# Side-chain replacements in a nanobody against a BON domain protein

The starting design is a nanobody set against a BON domain-containing protein from an Armatimonadota bacterium.

Target sequence: MISDTTIARSAKSALANDPRVGAMDITVHSYRGRVQLVGEVTSLEQMEAAEEVARSVPGVVEVINNLRLVRLTSRHEVMEES

Starting nanobody: QVQLQESGGGLVQAGGSLRLSCAASGRTGGIFSMGWFRQAPGKEREFVAAVSWSGRTTYYADSVKGRFTISRDNAKNTVFLQMNSLKPEDTAVYYCAGAERSLGGGRESLVDYWGKGTQVTVSS

The two are predicted to dock like this:
């Protein structure tokens, strides 16, 4: 019914407009209403909010959350151990 | 380091109920998803249930939908599995699982932390 192009565009817009998400680099793919989120977030709140926002978009039947948590502290700790 | 400790397993008759708990300790701030897998003798470990960081999104294997309820208390770093209407085929070692990514797809390969397991035995 709703095209994958429309779903992906709607999900991208909804993510950009949700203050909890904040992240700018979330890629959205849609195939037959199965939405995949790919990218990096800096908090678990962002990760959860992104999944919730995408799930609420009309036409979405499933959300595949492939976001990764990236933290400044984790990057700092890795550099200190190298 | 993250440590997961299960409790609440035991012996129960078919139709009965058990509540499993899994407490997470250590560096838990990156755990997005927590959940449960189980392994019966001679079978592969299989997904049972998972819950998101906030507790608002839950996932269940088809075999347990309507009978099991997963929940999470982040103040206690604990996930719970309420198991109702238990059947002999639910007999297994139940493993707590934690992951930095979503376990909603039921993929064991995404699990980052495992508990030691707790035995659940359902007698007929």

All structures and outcomes here are computed predictions, untested by experiment. Numbering runs sequentially along each chain, without an antibody numbering scheme.

The nanobody sits on a glutamate-rich helix of the target. In its CDR1 loop, Phe32 rests on target Leu44, Met47 and Glu48, while Arg27 and Gly29 reach target Glu77 and Arg71. In CDR2, Trp53 lies against target Leu44 and Glu45, and Ser52 and Ser54 hydrogen-bond to target Glu48. Binder Arg56 forms a salt bridge with target Glu52, and binder Tyr59 hydrogen-bonds to target Glu51 and Arg55.

## Candidate 1: Trp53Tyr + Thr57Ile + Arg101Ser

What do two CDR2 replacements and a shorter CDR3 side chain do together?

Result: The combination is expected to enhance affinity and becomes the running best. Binder Tyr53 keeps the tryptophan's packing and adds a backbone hydrogen bond to target Glu48. Ile57 lies against target Glu48, Glu52 and Arg55, which threonine hardly reached, plausibly covering the nonpolar stems of these charged residues. Position 101 remains peripheral, and binder Ser102 gains a hydrogen bond to target Glu51. No single replacement can take the credit.

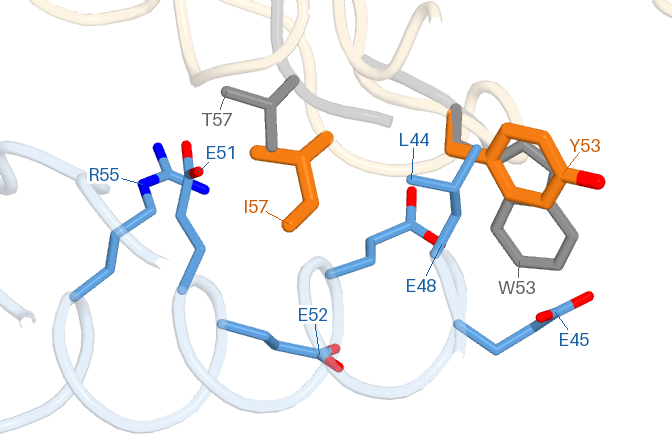
Trp53Tyr and Thr57Ile near target Leu44, Glu48, Glu52 and Arg55, with old side chains gray, new ones orange and target residues blue. Throughout, dashed lines are the polar contacts of just the one model drawn; some don't hold up in repeat predictions, and the text doesn't count them.

## Candidate 2: Gly104Ser

What happens when this CDR3 glycine gains a hydroxyl side chain?

Result: Predicted affinity is about the same, so the running best stays. The glycine has no stable contact, and serine only grazes target Glu51 and Val63. Binder Tyr53 loses its backbone hydrogen bond.

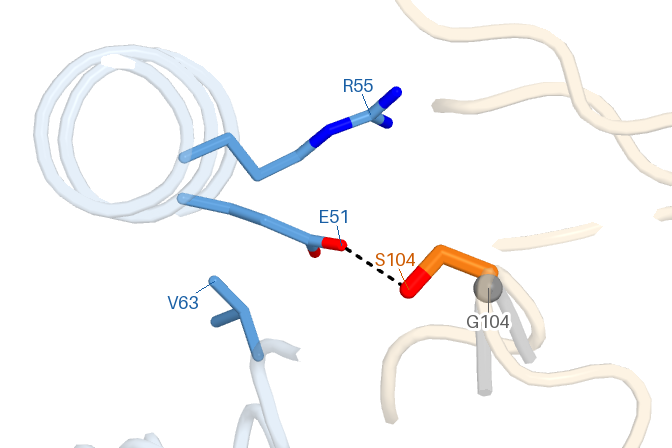
Gly104Ser near target Glu51, Arg55 and Val63.

## Candidate 3: Gly105Asn

How does an amide fare at the next CDR3 position?

Result: The replacement is predicted to be harmless, but brings no gain and is not kept. Asparagine rests against target Glu62, which glycine only brushes. That extra contact apparently adds little.

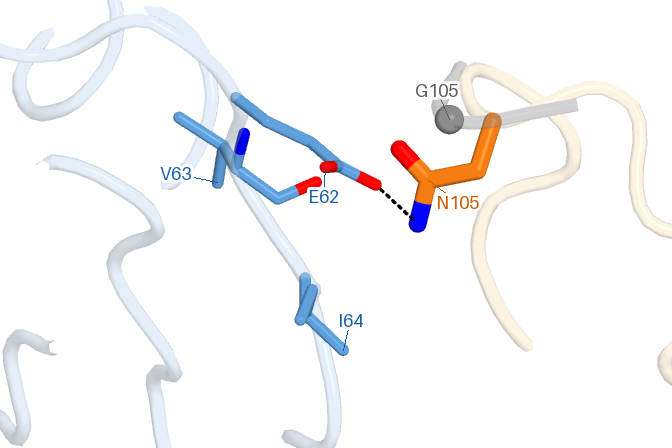
Gly105Asn near target Glu62, Val63 and Ile64.

## Candidate 4: Phe32Asn

What if the CDR1 ring becomes a small polar group?

Result: Predicted affinity is far lower, and the running best stands. Phenylalanine covers target Leu44, Met47 and Glu48, whereas the asparagine variant cannot be placed reliably. This largely hydrophobic patch probably needs a broad nonpolar partner.

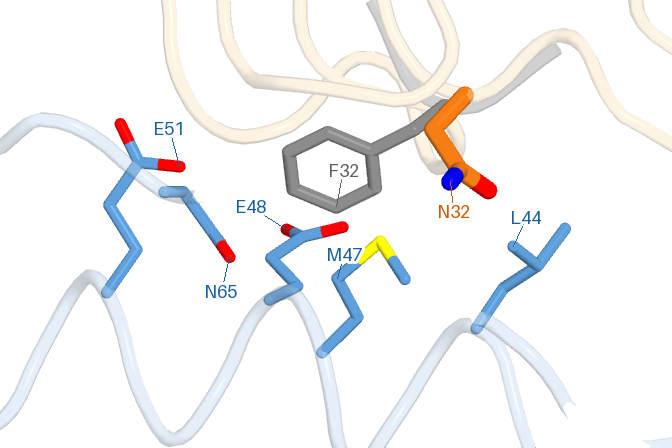
Phe32Asn near target Leu44, Met47 and Glu48.

## Candidate 5: Phe32Pro + Arg56Lys + Tyr59Phe

What follows from a proline in CDR1 and two conservative CDR2 replacements?

Result: The set is predicted to diminish binding sharply and is dropped. No dependable binding position emerges. It removes the ring at 32, the arginine that pairs with target Glu48 and Glu52, and the hydroxyl that bonds to target Glu51 and Arg55. Given candidate 4, losing the ring could be enough, so the other two cannot be judged.

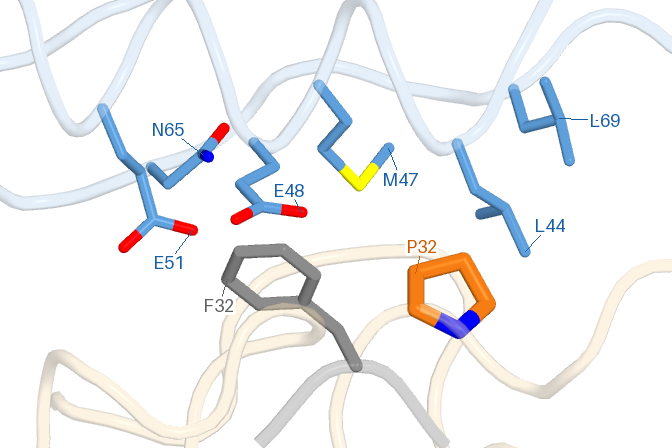
Phe32Pro near target Leu44, Met47 and Glu48.

## Candidate 6: Tyr53Trp + Gly55Ile + Ser101Gly

How does restoring tryptophan combine with moving a glycine from CDR2 to CDR3?

Result: This candidate scores far below the running best and is discarded. Its placement is uncertain. Tryptophan already fits the starting design, and Ser101 only skims target Asn65. That casts suspicion on binder position 55, where branched isoleucine might strain the loop beside target Glu48, though this replacement is not isolated.

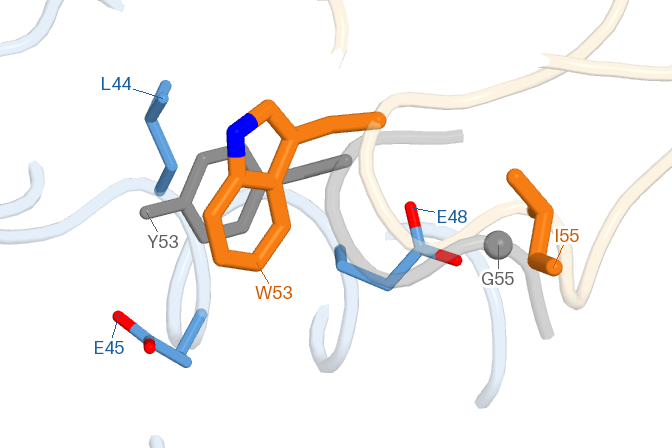
Tyr53Trp and Gly55Ile near target Leu44, Glu45 and Glu48.

## Candidate 7: Phe32Tyr

What does a hydroxyl on the CDR1 ring change?

Result: Tyrosine is predicted to boost binding, giving a new running best. The ring still covers target Leu44, Met47 and Glu48, and now also meets target Glu51 and hydrogen-bonds to it. It seems to suit a hydrophobic patch with an acidic rim.

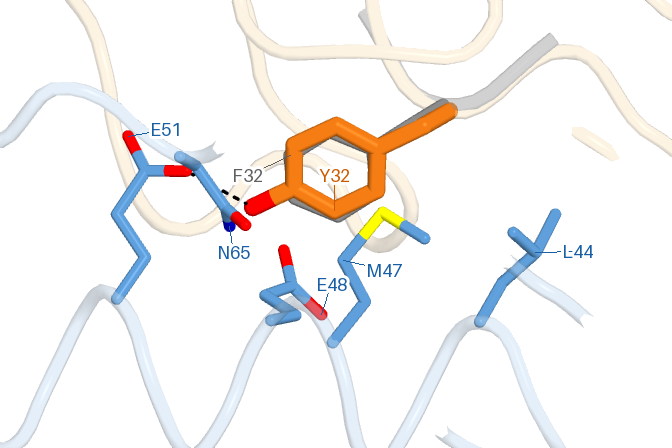
Phe32Tyr near target Leu44, Met47, Glu48 and Glu51.

## Candidate 8: Tyr32Glu

How does an acid compare at the same position?

Result: Glutamate is expected to reduce affinity severely, so Tyr32 stays. The complex has no trustworthy arrangement. The likely costs are lost ring packing, as with asparagine and proline, and a negative charge near target Glu48 and Glu51.

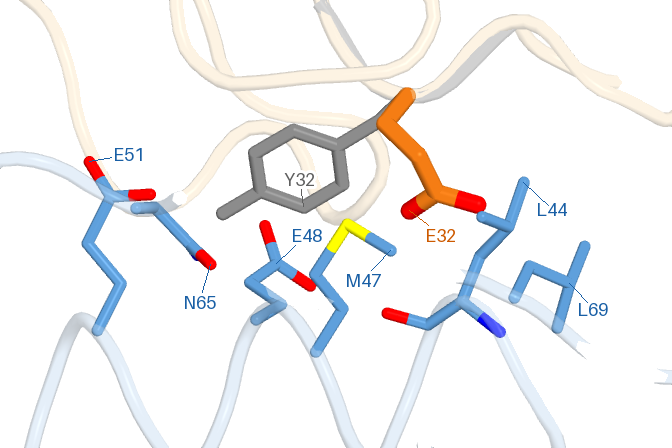
Tyr32Glu, laid onto the earlier design's pose, near target Leu44, Met47, Glu48 and Glu51.

## Candidate 9: Ser52Trp

What happens when a small CDR2 side chain becomes a large one?

Result: Predicted affinity is lower, and serine is retained. Serine hydrogen-bonds to target Glu48, while tryptophan packs and bonds with target Glu51 instead. Binder Tyr53 and Arg56 lose contacts with Glu48, and Ile57 with Glu51. New bonds from binder Tyr32 and Ser102 to target Asn65 apparently cannot offset the disturbed CDR2 fit.

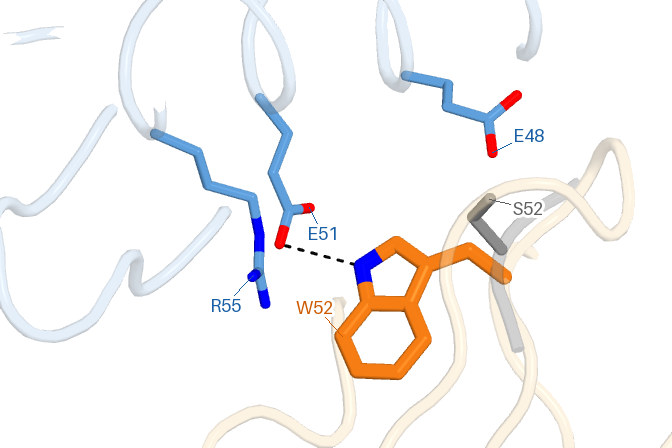
Ser52Trp near target Glu48, Glu51 and Arg55.

## Candidate 10: Ile57Arg

What does a positive charge do among the helix's glutamates?

Result: It is predicted to be very harmful and is not kept. Isoleucine nestles against target Glu48, Glu51, Glu52 and Arg55, but with arginine no convincing fit is found. A compact, uncharged group may suit this spot better than a long cation beside target Arg55.

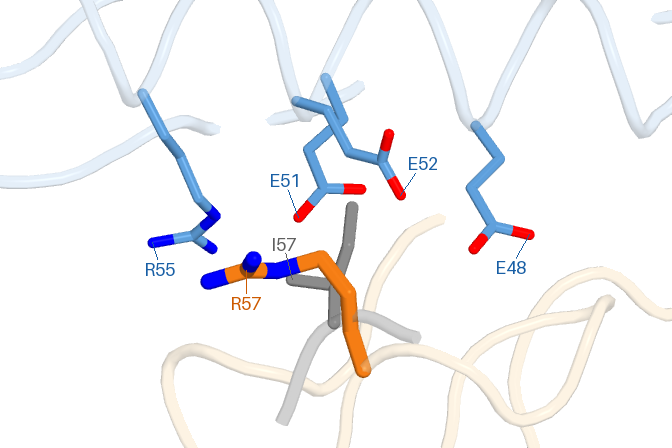
Ile57Arg near target Glu48, Glu51, Glu52 and Arg55.

## Candidate 11: Tyr59Asp

What if this CDR2 ring becomes a short acid?

Result: The candidate scores level with the running best, which stays. Tyrosine bonds to target Glu51 and leans on target Arg55. Aspartate forms a salt bridge with that arginine but sits near the like-charged Glu51, and binder Tyr32 loses its packing there. Gains and losses may cancel.

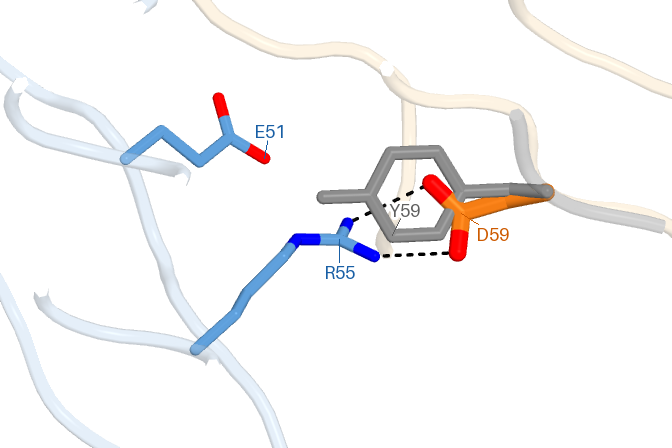
Tyr59Asp near target Glu51 and Arg55.

## Candidate 12: Ser54Asn + Ser102Val + Arg107Tyr

How does replacing two serines and a CDR3 arginine play out?

Result: Predicted affinity is much lower, and none of these is carried forward. Binder Asn54 keeps the backbone bond to target Glu48, but its side chain switches to target Glu45. Val102 packs against target Glu51 and Asn65 without serine's hydrogen bond. Tyr107 gives up the salt bridge to target Glu62. Any of these polar losses could contribute.

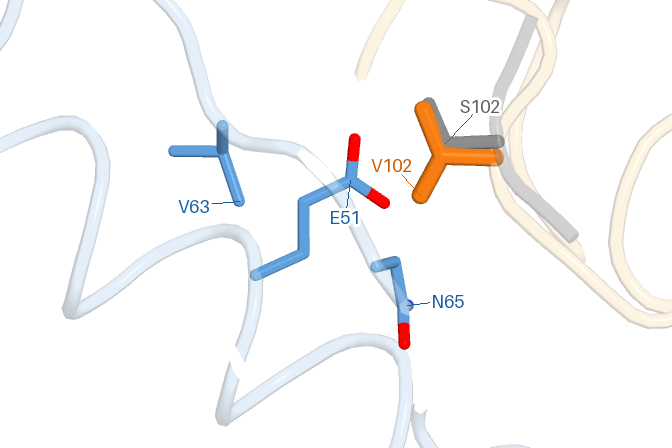
Ser102Val near target Glu51, Val63 and Asn65.

## Candidate 13: Ser101Gln

What does a longer polar side chain do here in CDR3?

Result: Predicted binding is essentially unchanged, and serine stays. Serine brushes target Asn65, and glutamine extends that faint contact to target Asn66 and Leu67. The side chain seems to lie at the edge of the interface.

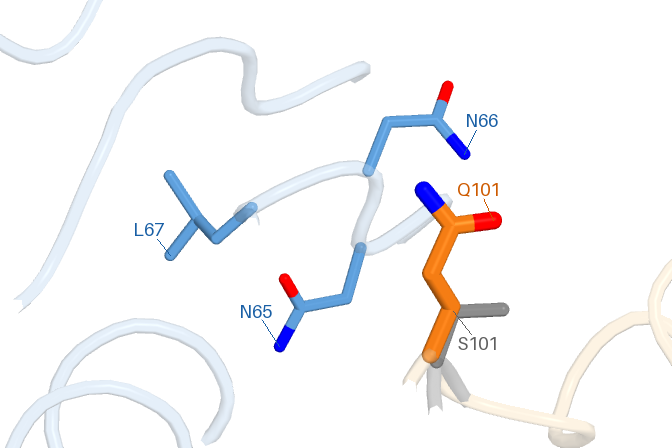
Ser101Gln near target Asn65, Asn66 and Leu67.

## Candidate 14: Gly55Arg

How does arginine fare in place of the CDR2 glycine?

Result: It is expected to reduce affinity greatly and is set aside. Either residue has only slight contact with target Glu48, though binder Tyr53 loses its backbone bond there. Contacts explain little, since candidate 2 loses that bond without penalty. The loop may need a backbone shape that glycine adopts easily, which would also fit candidate 6.

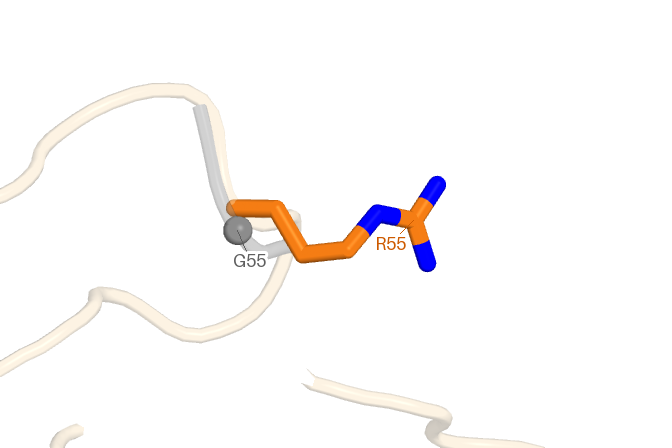
Gly55Arg, with no target residue close enough to be drawn.

## Candidate 15: Ser102Asn

What changes when this CDR3 hydroxyl becomes an amide?

Result: Asparagine is predicted to be helpful and joins the running best. It keeps the hydrogen bond to target Glu51, packs against that residue and target Ile64 and Asn65, and bonds to the backbone of target Val63 and Asn65. Binder Ser101 also gains a bond to the Asn65 backbone. An amide both donates and accepts hydrogen bonds, which probably suits this exposed strand edge.

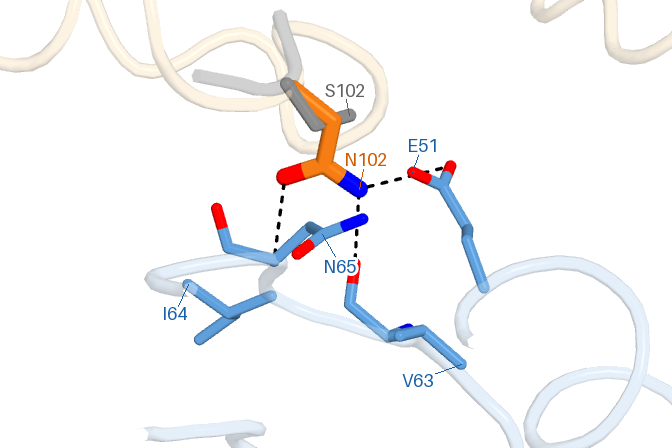
Ser102Asn near target Glu51, Val63, Ile64 and Asn65.

## Candidate 16: Glu100Phe + Gly104Ser + Leu110Asp

What does Ser104 do alongside two other CDR3 replacements?

Result: The trio scores above the running best and takes its place. Binder Ser104 now hydrogen-bonds to target Glu62 and the Val63 backbone, and binder Gly105 adds a backbone bond to Glu62. Ser101 loses its bond, and Arg107 its packing on target Ile64. Phe100 only grazes target Met47, and Asp110 makes no lasting contact. Gly104Ser alone is neutral in candidate 2, so any benefit from it may depend on its companions or on earlier changes such as Asn102.

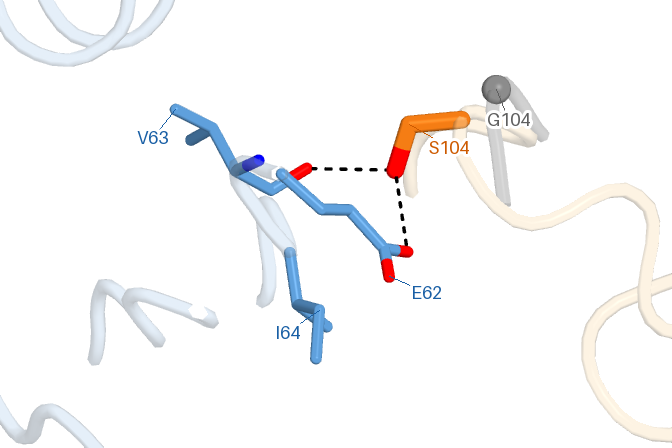
Gly104Ser near target Glu62, Val63 and Ile64.

## Candidate 17: Tyr53Leu + Ser101Ile + Ser104Thr

What do three branched side chains do across CDR2 and CDR3?

Result: They are predicted to diminish binding steeply, leaving the running best in place. The variant cannot be positioned with confidence. Leucine removes the ring over target Leu44, isoleucine adds bulk near target Asn65, and threonine's methyl might crowd the bonds to target Glu62 and Val63. The cause cannot be singled out.

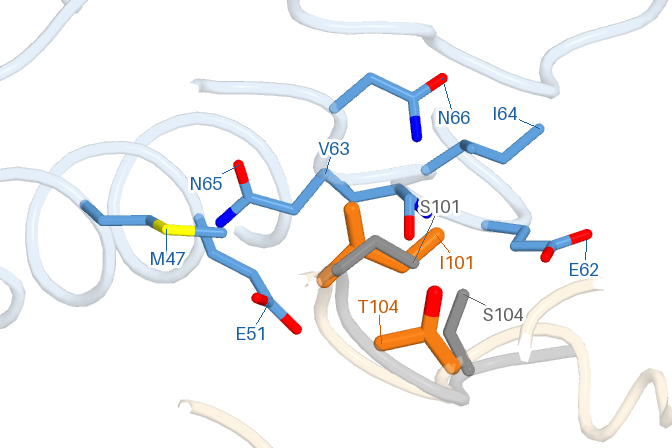
Ser104Thr and Ser101Ile, laid onto the earlier design's pose, near target Met47, Glu62, Val63 and Asn65.

## The design with Phe32Tyr + Trp53Tyr + Thr57Ile + Glu100Phe + Arg101Ser + Ser102Asn + Gly104Ser + Leu110Asp

Candidate 16 is the best overall. Its predicted affinity is far higher than the starting design's, and its interface is modelled with confidence.

Final sequence: QVQLQESGGGLVQAGGSLRLSCAASGRTGGIYSMGWFRQAPGKEREFVAAVSYSGRITYYADSVKGRFTISRDNAKNTVFLQMNSLKPEDTAVYYCAGAFSNLSGGRESDVDYWGKGTQVTVSS

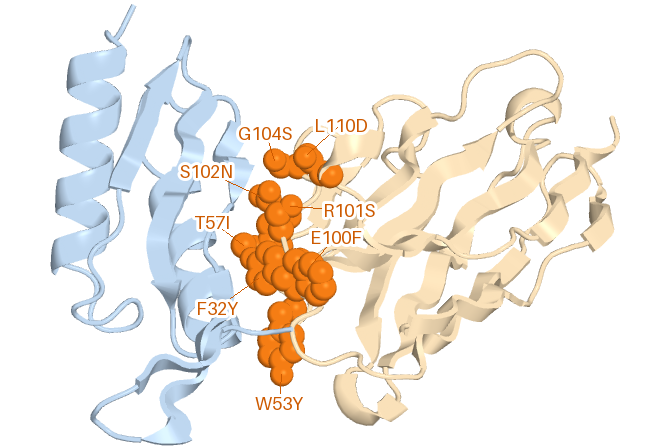
The whole final complex, with the target pale blue, the binder pale orange and side chains that differ from the start as orange spheres.

## What this target wants from a binder

On the helix, the predictions favor an aromatic ring at binder position 32, covering target Leu44 and Met47, ideally tyrosine to reach Glu51. They favor small serines at 52 and 54 bonding to target Glu48, with a ring at 53, glycine at 55, Arg56 pairing with target Glu48 and Glu52, and compact, nonpolar Ile57. Position 59 accepts tyrosine or aspartate beside target Arg55.

Along the strand, they favor polar partners: binder Asn102 linking target Glu51 to the backbone of Val63 and Asn65, with Ser104 and Arg107 engaging target Glu62. The preferences at 53, 54, 56, 104 and 107 rest on contacts and combined replacements, so they are less certain.

The predictions argue against removing the ring at 32, adding bulk at 52 or 55, and placing arginine at 57. Although the surface is acidic, added positive charge is no shortcut to higher predicted affinity.